Scientist: An arginine on one of the target's helices sits where the nanobody's CDR1 and CDR3 loops meet. The target is heavy metal-associated isoprenylated plant protein 47, from commelinids, possibly just one domain of it.

Target sequence: MKKEVVIKVQMNCDKCRRKAMKLAASADGVDSVKIDGEDKNQLVVVGEGVDPVILTGILRKKIGSSDIVKVEEKKKDDGEKKSEEPKIEPIAWYHYTPECCA

Starting nanobody: QVQLVESVGGLVQPGDSLRLSCAASGPTSSINAMAWFRQVPGKEREFVSHIFPDLGPYYADSVEGRFTISRDSAKRTVYLQMNTLAPEDTAAYYCAANTSYSWSRSNSDYYDSWGQGTLVTVSS

Here is the predicted structure of the unmutated complex.
């Protein structure tokens, strides 16, 4: 049975977001990882046997403040009712990006 | 815009070993993961292995124990050591990279940079 886990993560720069993706991708059972949300502050993880509490703990230790937003069990006939589609991002590059990881 | 260049493949006998390399250039700091896929003509690309920087590798079941993926961070190069090769390993091998904020382990659509491919033939 697959789960979709959405975690809000304090990741304010590209480096932090990519590190969060790597940490999630290395967790047991993870099939896919996506950065989502208008501020690119949501980590969406899908996989079988994903432990949301363990993953959130790792993110808190390595990245920053992290809170579980949603845990949804997926079945093959599950109707999707809650979808917050990402909006088109207005700015592709930014010359002022503070360090946010560590 | 990340560019990937694979090493030359080869023709080998069953039981032989072969090492492939993939050198990345361009904006390599955007690379989240590098992977190897393979494709037999007429079939879909098959996931072989991937590696994230600073994290351990992951393998498809069909190659685990025989193939080893590694990387040299100083040269931005990823290697695939293929041991105990069998005729069913015959394929075009592709190096791939994910640079976006959307990734899937084995779905090739989520890898946005690709090498040209290199042929590995294991005679039967």
């Amino acid at each position: 049975m697959k789960k979709e886990v959405v975690i809000k993560v304090q990741m304010n720069c590209d480096k932090c977001r990519r590190k969060a993706m790597k940490l999630a991708a290395s967790a047991d059972g993870v099939d896919s990882v996506k950065i989502d949300g208008e501020d690119k502050n949501q980590l969406v993880v899908v996989g079988e046997g994903v432990d949301p509490v363990i993953l959130t703990g790792i993110l808190r230790k390595k990245i920053g403040s992290s809170d579980i937003v949603k845990v949804e069990e997926k079945k093959k006939d599950d109707g999707e009712k809650k979808s917050e589609e990402p909006k088109i991002e207005p700015i592709a590059w930014y010359h002022y990006t503070p360090e946010c990881c560590a | 815009q990340v560019q990937l260049v694979e090493s030359v493949g080869g023709l080998v006998q069953p039981g032989d070993s072969l090492r492939l390399s993939c050198a990345a250039s361009g904006p390599t700091s955007s690379i989240n993961a590098m992977a190897w896929f393979r494709q037999v003509p007429g079939k879909e690309r098959e996931f072989v292995s991937h590696i994230f920087p600073d994290l351990g590798p992951y393998y498809a079941d069909s190659v685990e124990g025989r193939f080893t993926i590694s990387r040299d961070s100083a040269k931005r190069t990823v290697y695939l050591q293929m041991n105990t090769l069998a005729p069913e390993d015959t394929a075009a091998y592709y190096c791939a990279a994910n640079t976006s904020y959307s990734w899937s382990r084995s779905n090739s659509d989520y890898y946005d940079s690709w090498g040209q491919g290199t042929l590995v033939t294991v005679s039967s």

Colleague: That arginine is R18, numbering sequentially along each chain rather than by an antibody scheme. The site spans its helix and a neighbouring strand, which pairs with CDR3. Every structure and outcome here is computed, and none is measured in an assay.

Scientist: In the binder's CDR3, W103 rests on target A25, S32 and V33, pairing backbones with V33. Tell me if W to S at position 103 compromises binding.

Colleague: Yes, predicted binding is badly compromised, and the mutant has no reliable pose. Serine is probably too small to fill the space between helix and strand.

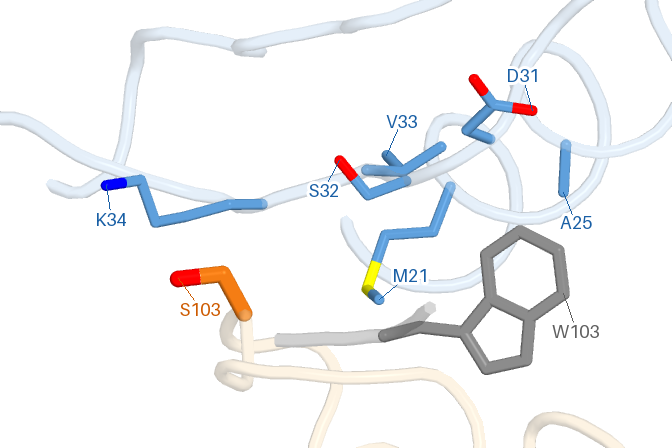
W to S at position 103, overlaid on the starting pose near target A25, S32 and V33, with the old side chain gray, the new one orange and target residues blue. Each close-up shows one of several predicted models, with close polar atoms joined by dashes; some don't hold up in repeat predictions, and the text doesn't count them.

Scientist: CDR3's Y101 hydrogen-bonds to target D14, lies against R17, R18, I35 and K40, and pairs backbones with I35. Predict how affinity shifts with Y to L at position 101 plus W to Y at position 103.

Colleague: Downward; predicted affinity drops sharply. Both backbone pairings survive, but L101 touches only target I35, and Y103 packs on M21 and A25, leaving S32. Lost side-chain coverage probably hurts, though I can't divide the blame.

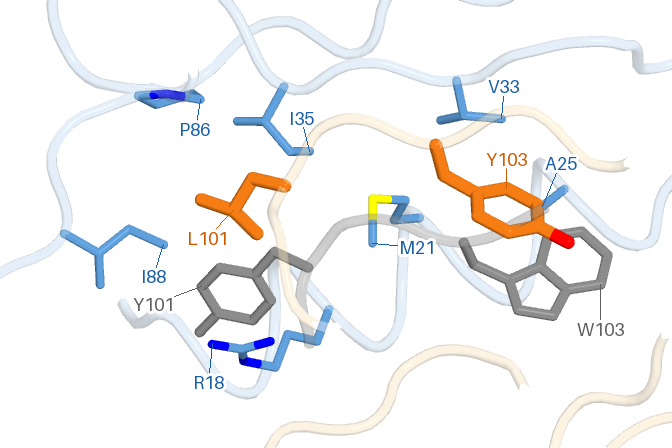
Y to L at position 101 and W to Y at position 103, with target M21, A25, V33 and I35.

Scientist: CDR2's F52 covers target K22 and A25. CDR3's R105 hydrogen-bonds to the backbone at target A25, V30 and D31. Tighter or looser after F to Q at position 52 with R to H at position 105?

Colleague: Much looser, by prediction, with no dependable pose. Losing the phenyl ring or arginine's reach could each be responsible.

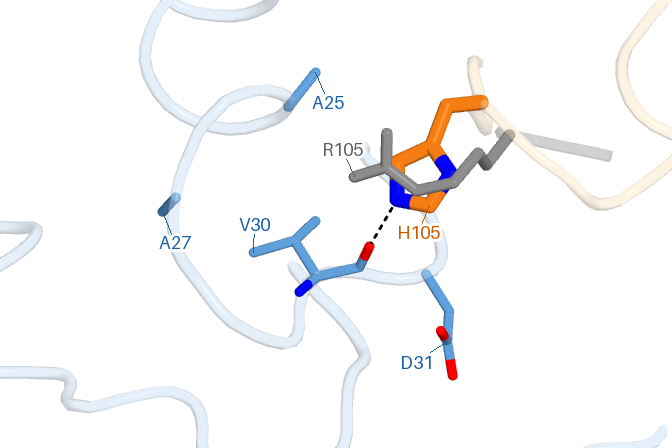
R to H at position 105, with target A25, V30 and D31.

Scientist: Does Y to R at position 101, replacing the ring beside target D14 and R18, compromise binding?

Colleague: Yes, it is expected to. R101 keeps target I35 and K40 but loses D14, R17 and R18, and binder T99 loses its bond to R18. Positive charge close to K40 probably suits this basic patch poorly.

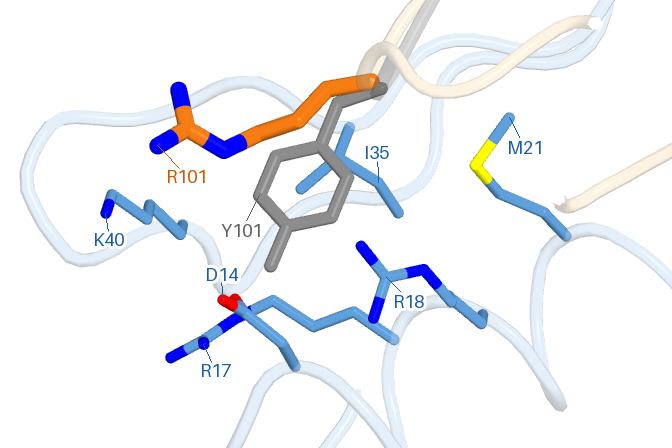
Y to R at position 101, among target D14, R17, R18, I35 and K40.

Scientist: CDR1's S30 bonds to target R18 through its backbone. Which way does affinity move with S to R at position 30 plus W to Y at position 103, the residue over target V33?

Colleague: Downward, the prediction says. R30 keeps the backbone bond but puts like charge near R18, while Y103 again shifts toward target M21. Either could cost something.

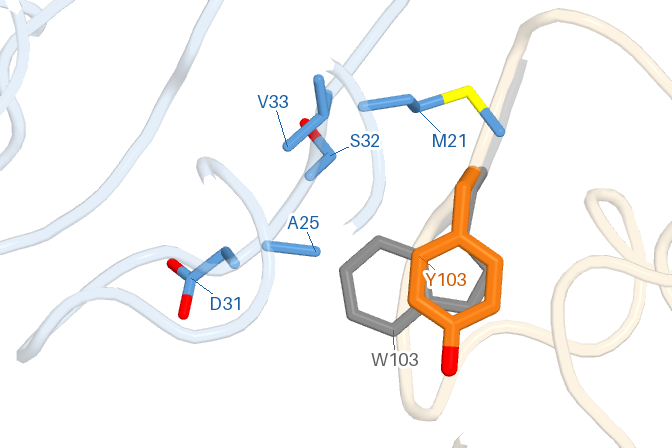
W to Y at position 103, with target M21, A25, S32 and V33.

Scientist: Tighter or looser after W to Y at position 103 alone?

Colleague: Looser in the model, so this change needs no partner to do harm. Y103 gives up packing on target S32 and V33, and binder R105 loses its pairing with D31. Gains elsewhere, including a salt bridge from binder D54 to target K22, don't compensate. Tryptophan's larger ring probably seats CDR3 better.

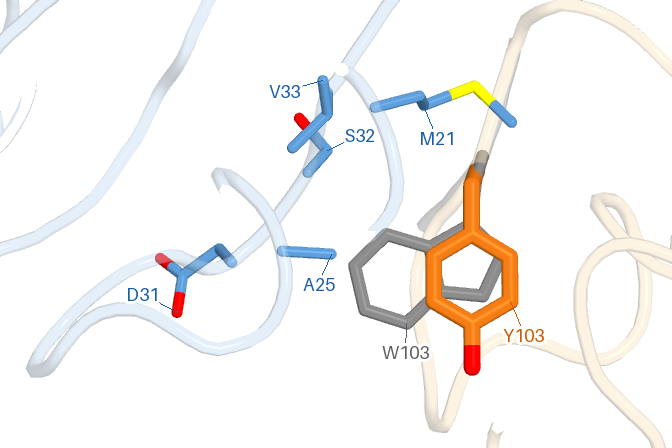
W to Y at position 103 alone, with target M21, A25, D31, S32 and V33.

Scientist: CDR3's S100 only grazes target R18 and M21. Tell me if S to E at position 100 compromises binding.

Colleague: No, predicted binding is essentially intact. Glutamate also just brushes them and forms no salt bridge, so the starting design remains the current lead.

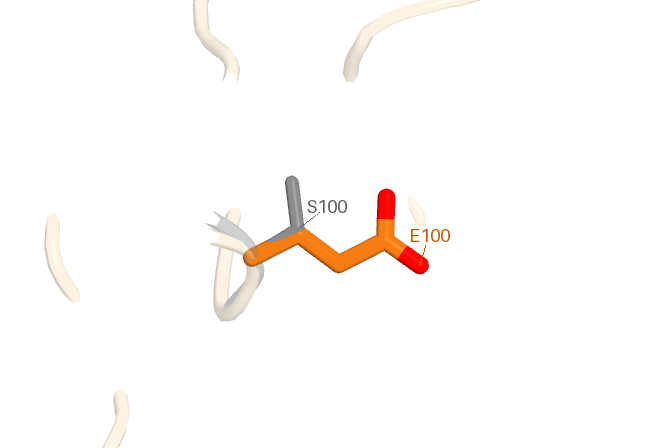
S to E at position 100, with no target residue close enough to draw.

Scientist: CDR3's S104 hardly meets target D31 and S32. Predict the shift for S to K at position 104 with Y to H at position 101, the ring bonded to target D14.

Colleague: Steeply downward; the model finds no convincing pose. Histidine may be too short to do tyrosine's job, but the lysine could also contribute.

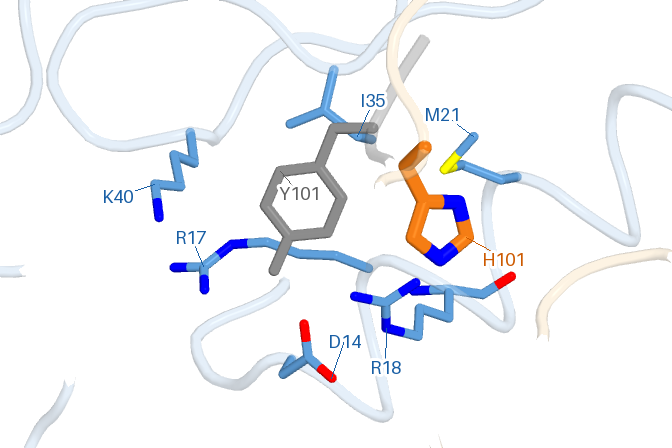
Y to H at position 101, overlaid on the starting pose near target D14, R17, R18 and I35.

Scientist: Binder S30 and CDR3's T99 both offer their backbones to target R18. Tighter or looser after S to Y at position 30 and T to L at position 99?

Colleague: Neither, really, as modelled. Both bonds persist, and binder Y101 adds packing on target D14. Backbone bonds need no particular side chain, which probably explains the tolerance. Neither change is kept.

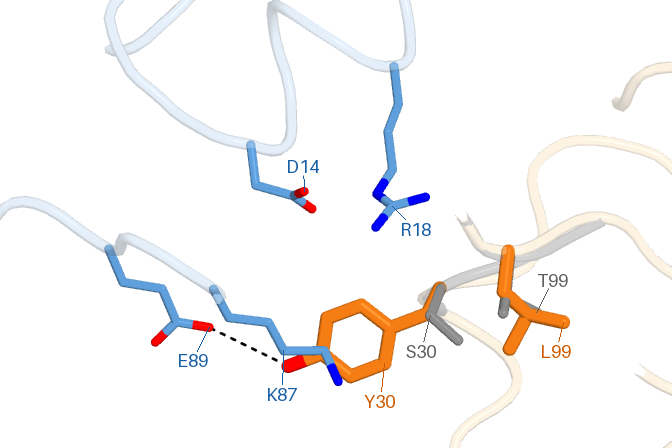
S to Y at position 30 and T to L at position 99, with the old binder overlaid on the new pose, near target D14 and R18.

Scientist: Does W to H at position 103, over target A25, S32 and V33, compromise binding?

Colleague: Yes, severely in the prediction, leaving no trustworthy pose. As with serine and tyrosine, a smaller, more polar side chain seems unable to replace the indole.

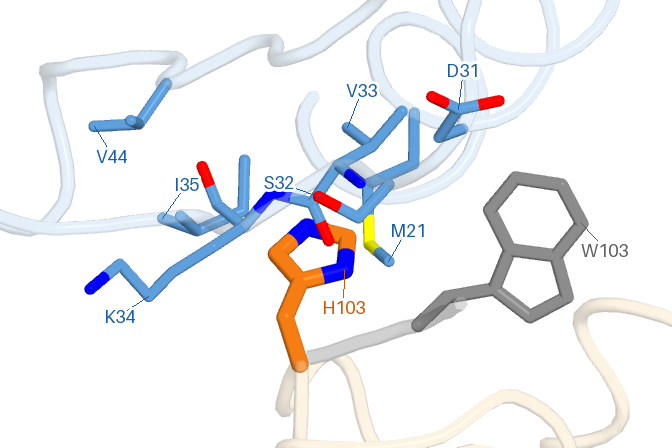
W to H at position 103, overlaid on the starting pose near target M21, S32 and V33.

Scientist: Predict the direction for S to N at position 104, at the fringe of target D31 and S32.

Colleague: Upward; affinity likely rises. N104 packs against S32, so a slightly longer polar side chain appears to close a gap along the strand. This mutant becomes the current lead.

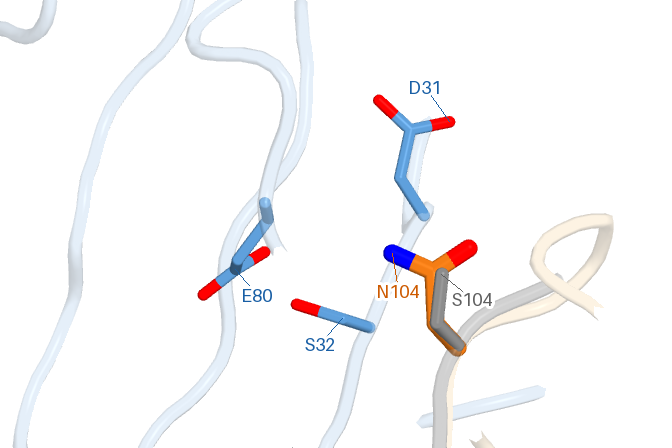
S to N at position 104, with the old binder overlaid on the new pose, near target D31 and S32.

Scientist: Binder F52 lies on target K22 and A25, while CDR3's S102 skims M21, V33, K34 and E85. Tighter or looser after F to Y at position 52 and S to K at position 102?

Colleague: Looser, computationally. Y52 keeps the same partners, and K102 lies against target K34. Neighbouring positive charges may be unfavorable, though the added hydroxyl could matter too.

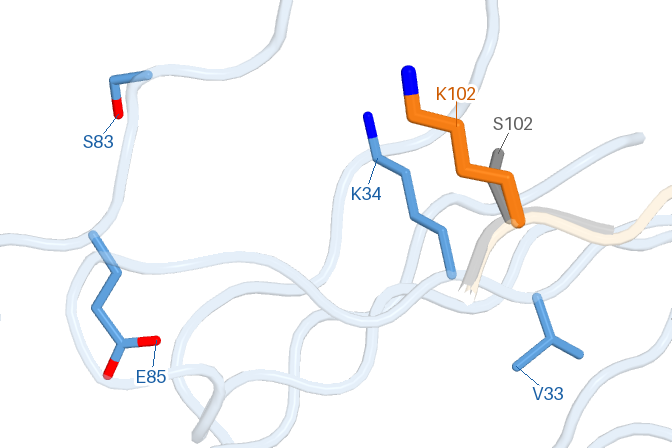
S to K at position 102, with target V33, K34 and E85.

Scientist: CDR2's P53 scarcely reaches target K22. Tell me if P to S at position 53, with S to D at position 102 beside target K34, compromises binding.

Colleague: It doesn't; predicted binding strengthens. S53 packs on K22 and D102 on K34. Binder D54 forms a salt bridge with K22, F52 adds target M21 and L55 adds A25, although R105 loses its bond to A25. Removing proline may let CDR2 settle, and aspartate may complement K34, but neither change is isolated. Both join N104 in the current lead.

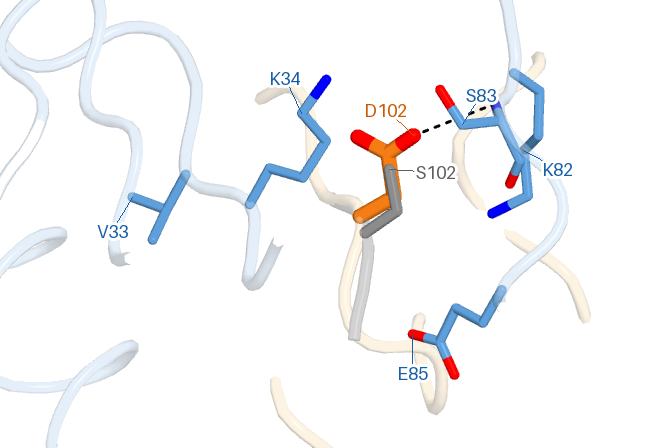
S to D at position 102, with target V33, K34 and E85.

Scientist: CDR3's N107 makes only glancing contact with target E80. Which way does affinity go after N to S at position 107?

Colleague: Downward, by prediction. S107 has no persistent target contact, but losing so faint a touch doesn't really explain the drop.

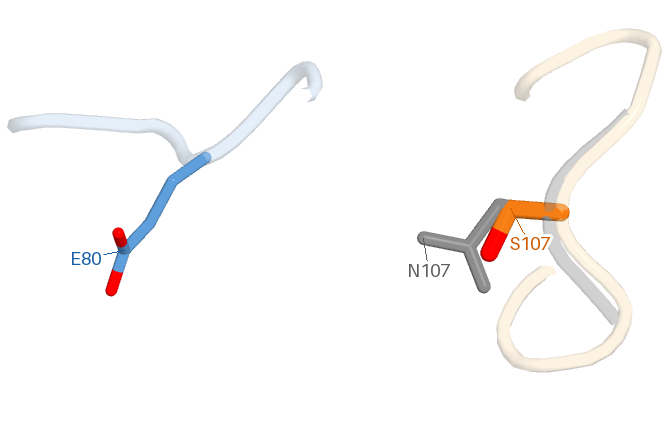
N to S at position 107, with target E80.

Scientist: In the current lead, binder S100 hydrogen-bonds to target K82, and Y101 still spans D14 to K40. Tighter or looser after S to E at position 100 and Y to I at position 101?

Colleague: Far looser in the model, with no credible pose. The glutamate is neutral in the starting design, so I suspect isoleucine, which lacks the ring and hydroxyl. Still, position 100 now has a bond to lose.

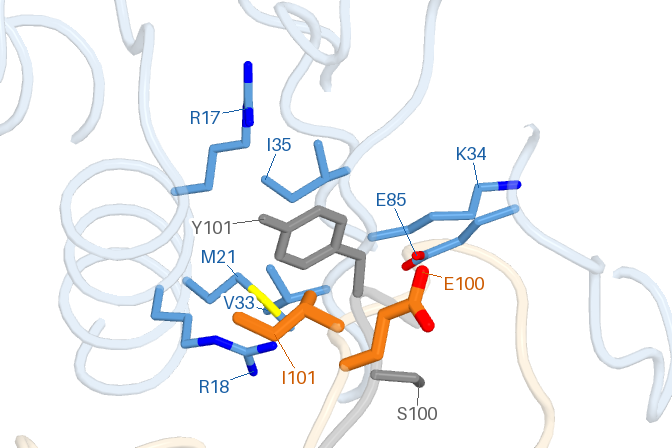
Y to I at position 101 and S to E at position 100, overlaid on the current lead's pose near target R17, R18 and I35.

Scientist: CDR3's Y110 leans on target K81 and K82. Does Y to F at position 110, with Y to G at position 101 beside target R18, compromise binding?

Colleague: Yes, heavily, as predicted by the model. G101 retains only the pairing with target I35, and F110 loses steady contact. Binder S30 and N32 also let go of R18. The tyrosine at 101 may help position that arginine, though both changes could contribute.

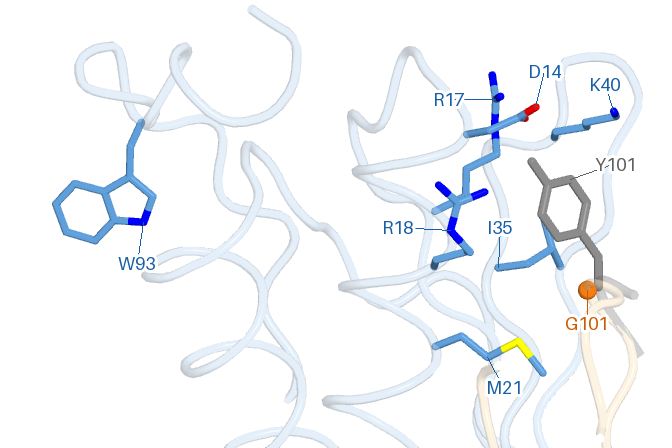
Y to G at position 101, with target D14, R17, R18, I35 and K40.

Scientist: Binder R105 now bonds to the backbone of target V30 and pairs backbones with D31. Predict the direction for R to Y at position 105.

Colleague: Upward; expected affinity rises. Y105 gives up the V30 bond but keeps the pairing and packs on D31. A flat ring may cover the end of the strand better than a flexible arginine. The change enters the current lead.

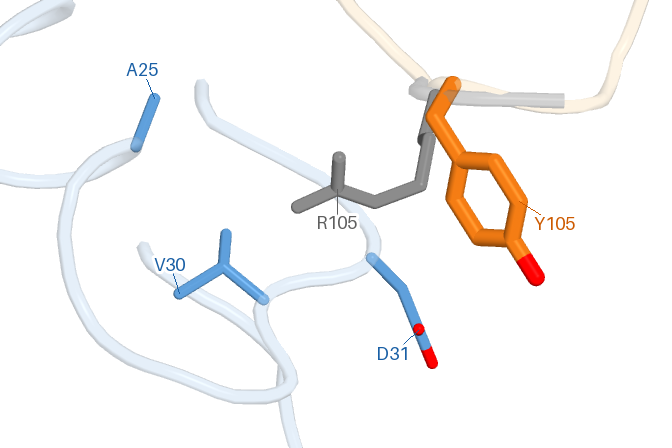
R to Y at position 105, with target A25, V30 and D31.

Scientist: Binder S30 and Y101 both still contact target R18. Tighter or looser after S to N at position 30 and Y to L at position 101?

Colleague: Looser, the model predicts. N30 keeps the backbone bond and adds packing on R18. L101 touches target R17, R18, M21 and I35 but loses D14 and K40, and binder N32 slips off M21. The missing tyrosine is the likelier cause, although it isn't isolated.

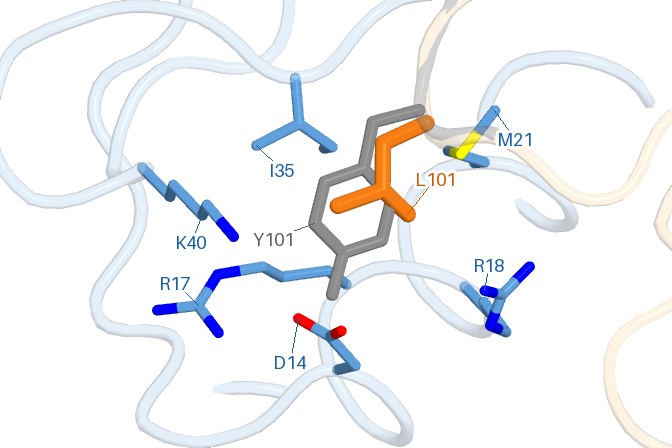
Y to L at position 101, with target D14, R17, R18, M21 and I35.

Scientist: Which design comes out best overall?

Colleague: The one carrying S53, D102, N104 and Y105. Its modelled interface is confident, and its predicted binding is far better than the start's.

Final nanobody: QVQLVESVGGLVQPGDSLRLSCAASGPTSSINAMAWFRQVPGKEREFVSHIFSDLGPYYADSVEGRFTISRDSAKRTVYLQMNTLAPEDTAAYYCAANTSYDWNYSNSDYYDSWGQGTLVTVSS

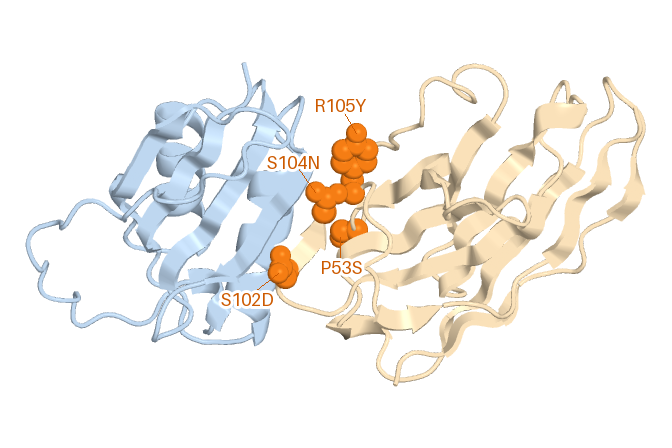
The whole final complex, with the target pale blue, the binder pale orange and side chains that differ from the start as orange spheres.

Scientist: So what does this target want from a binder?

Colleague: The predictions favor a CDR3 that pairs backbones with target D31, V33 and I35, anchored by large aromatics. Binder position 101 suits tyrosine, lying along target R17 and R18 and bonding to D14. Position 103 suits tryptophan, over target S32 and V33. Every mutant replacing either fares worse, even when the pairing survives.

Around those anchors, they favor asparagine at 104 against target S32, tyrosine at 105 against D31, and keeping asparagine at 107. Serine at 53 and aspartate at 102 are favored as a pair, with binder F52, D54 and L55 gathered around target K22. Binder N32 bonds to target R18, as do the backbones at 30 and 99, where side chains seem freer to vary.

They disfavor shrinking either anchor, and probably positive charge near target R18, K34 or K40, though only the arginine at binder position 101 shows that by itself.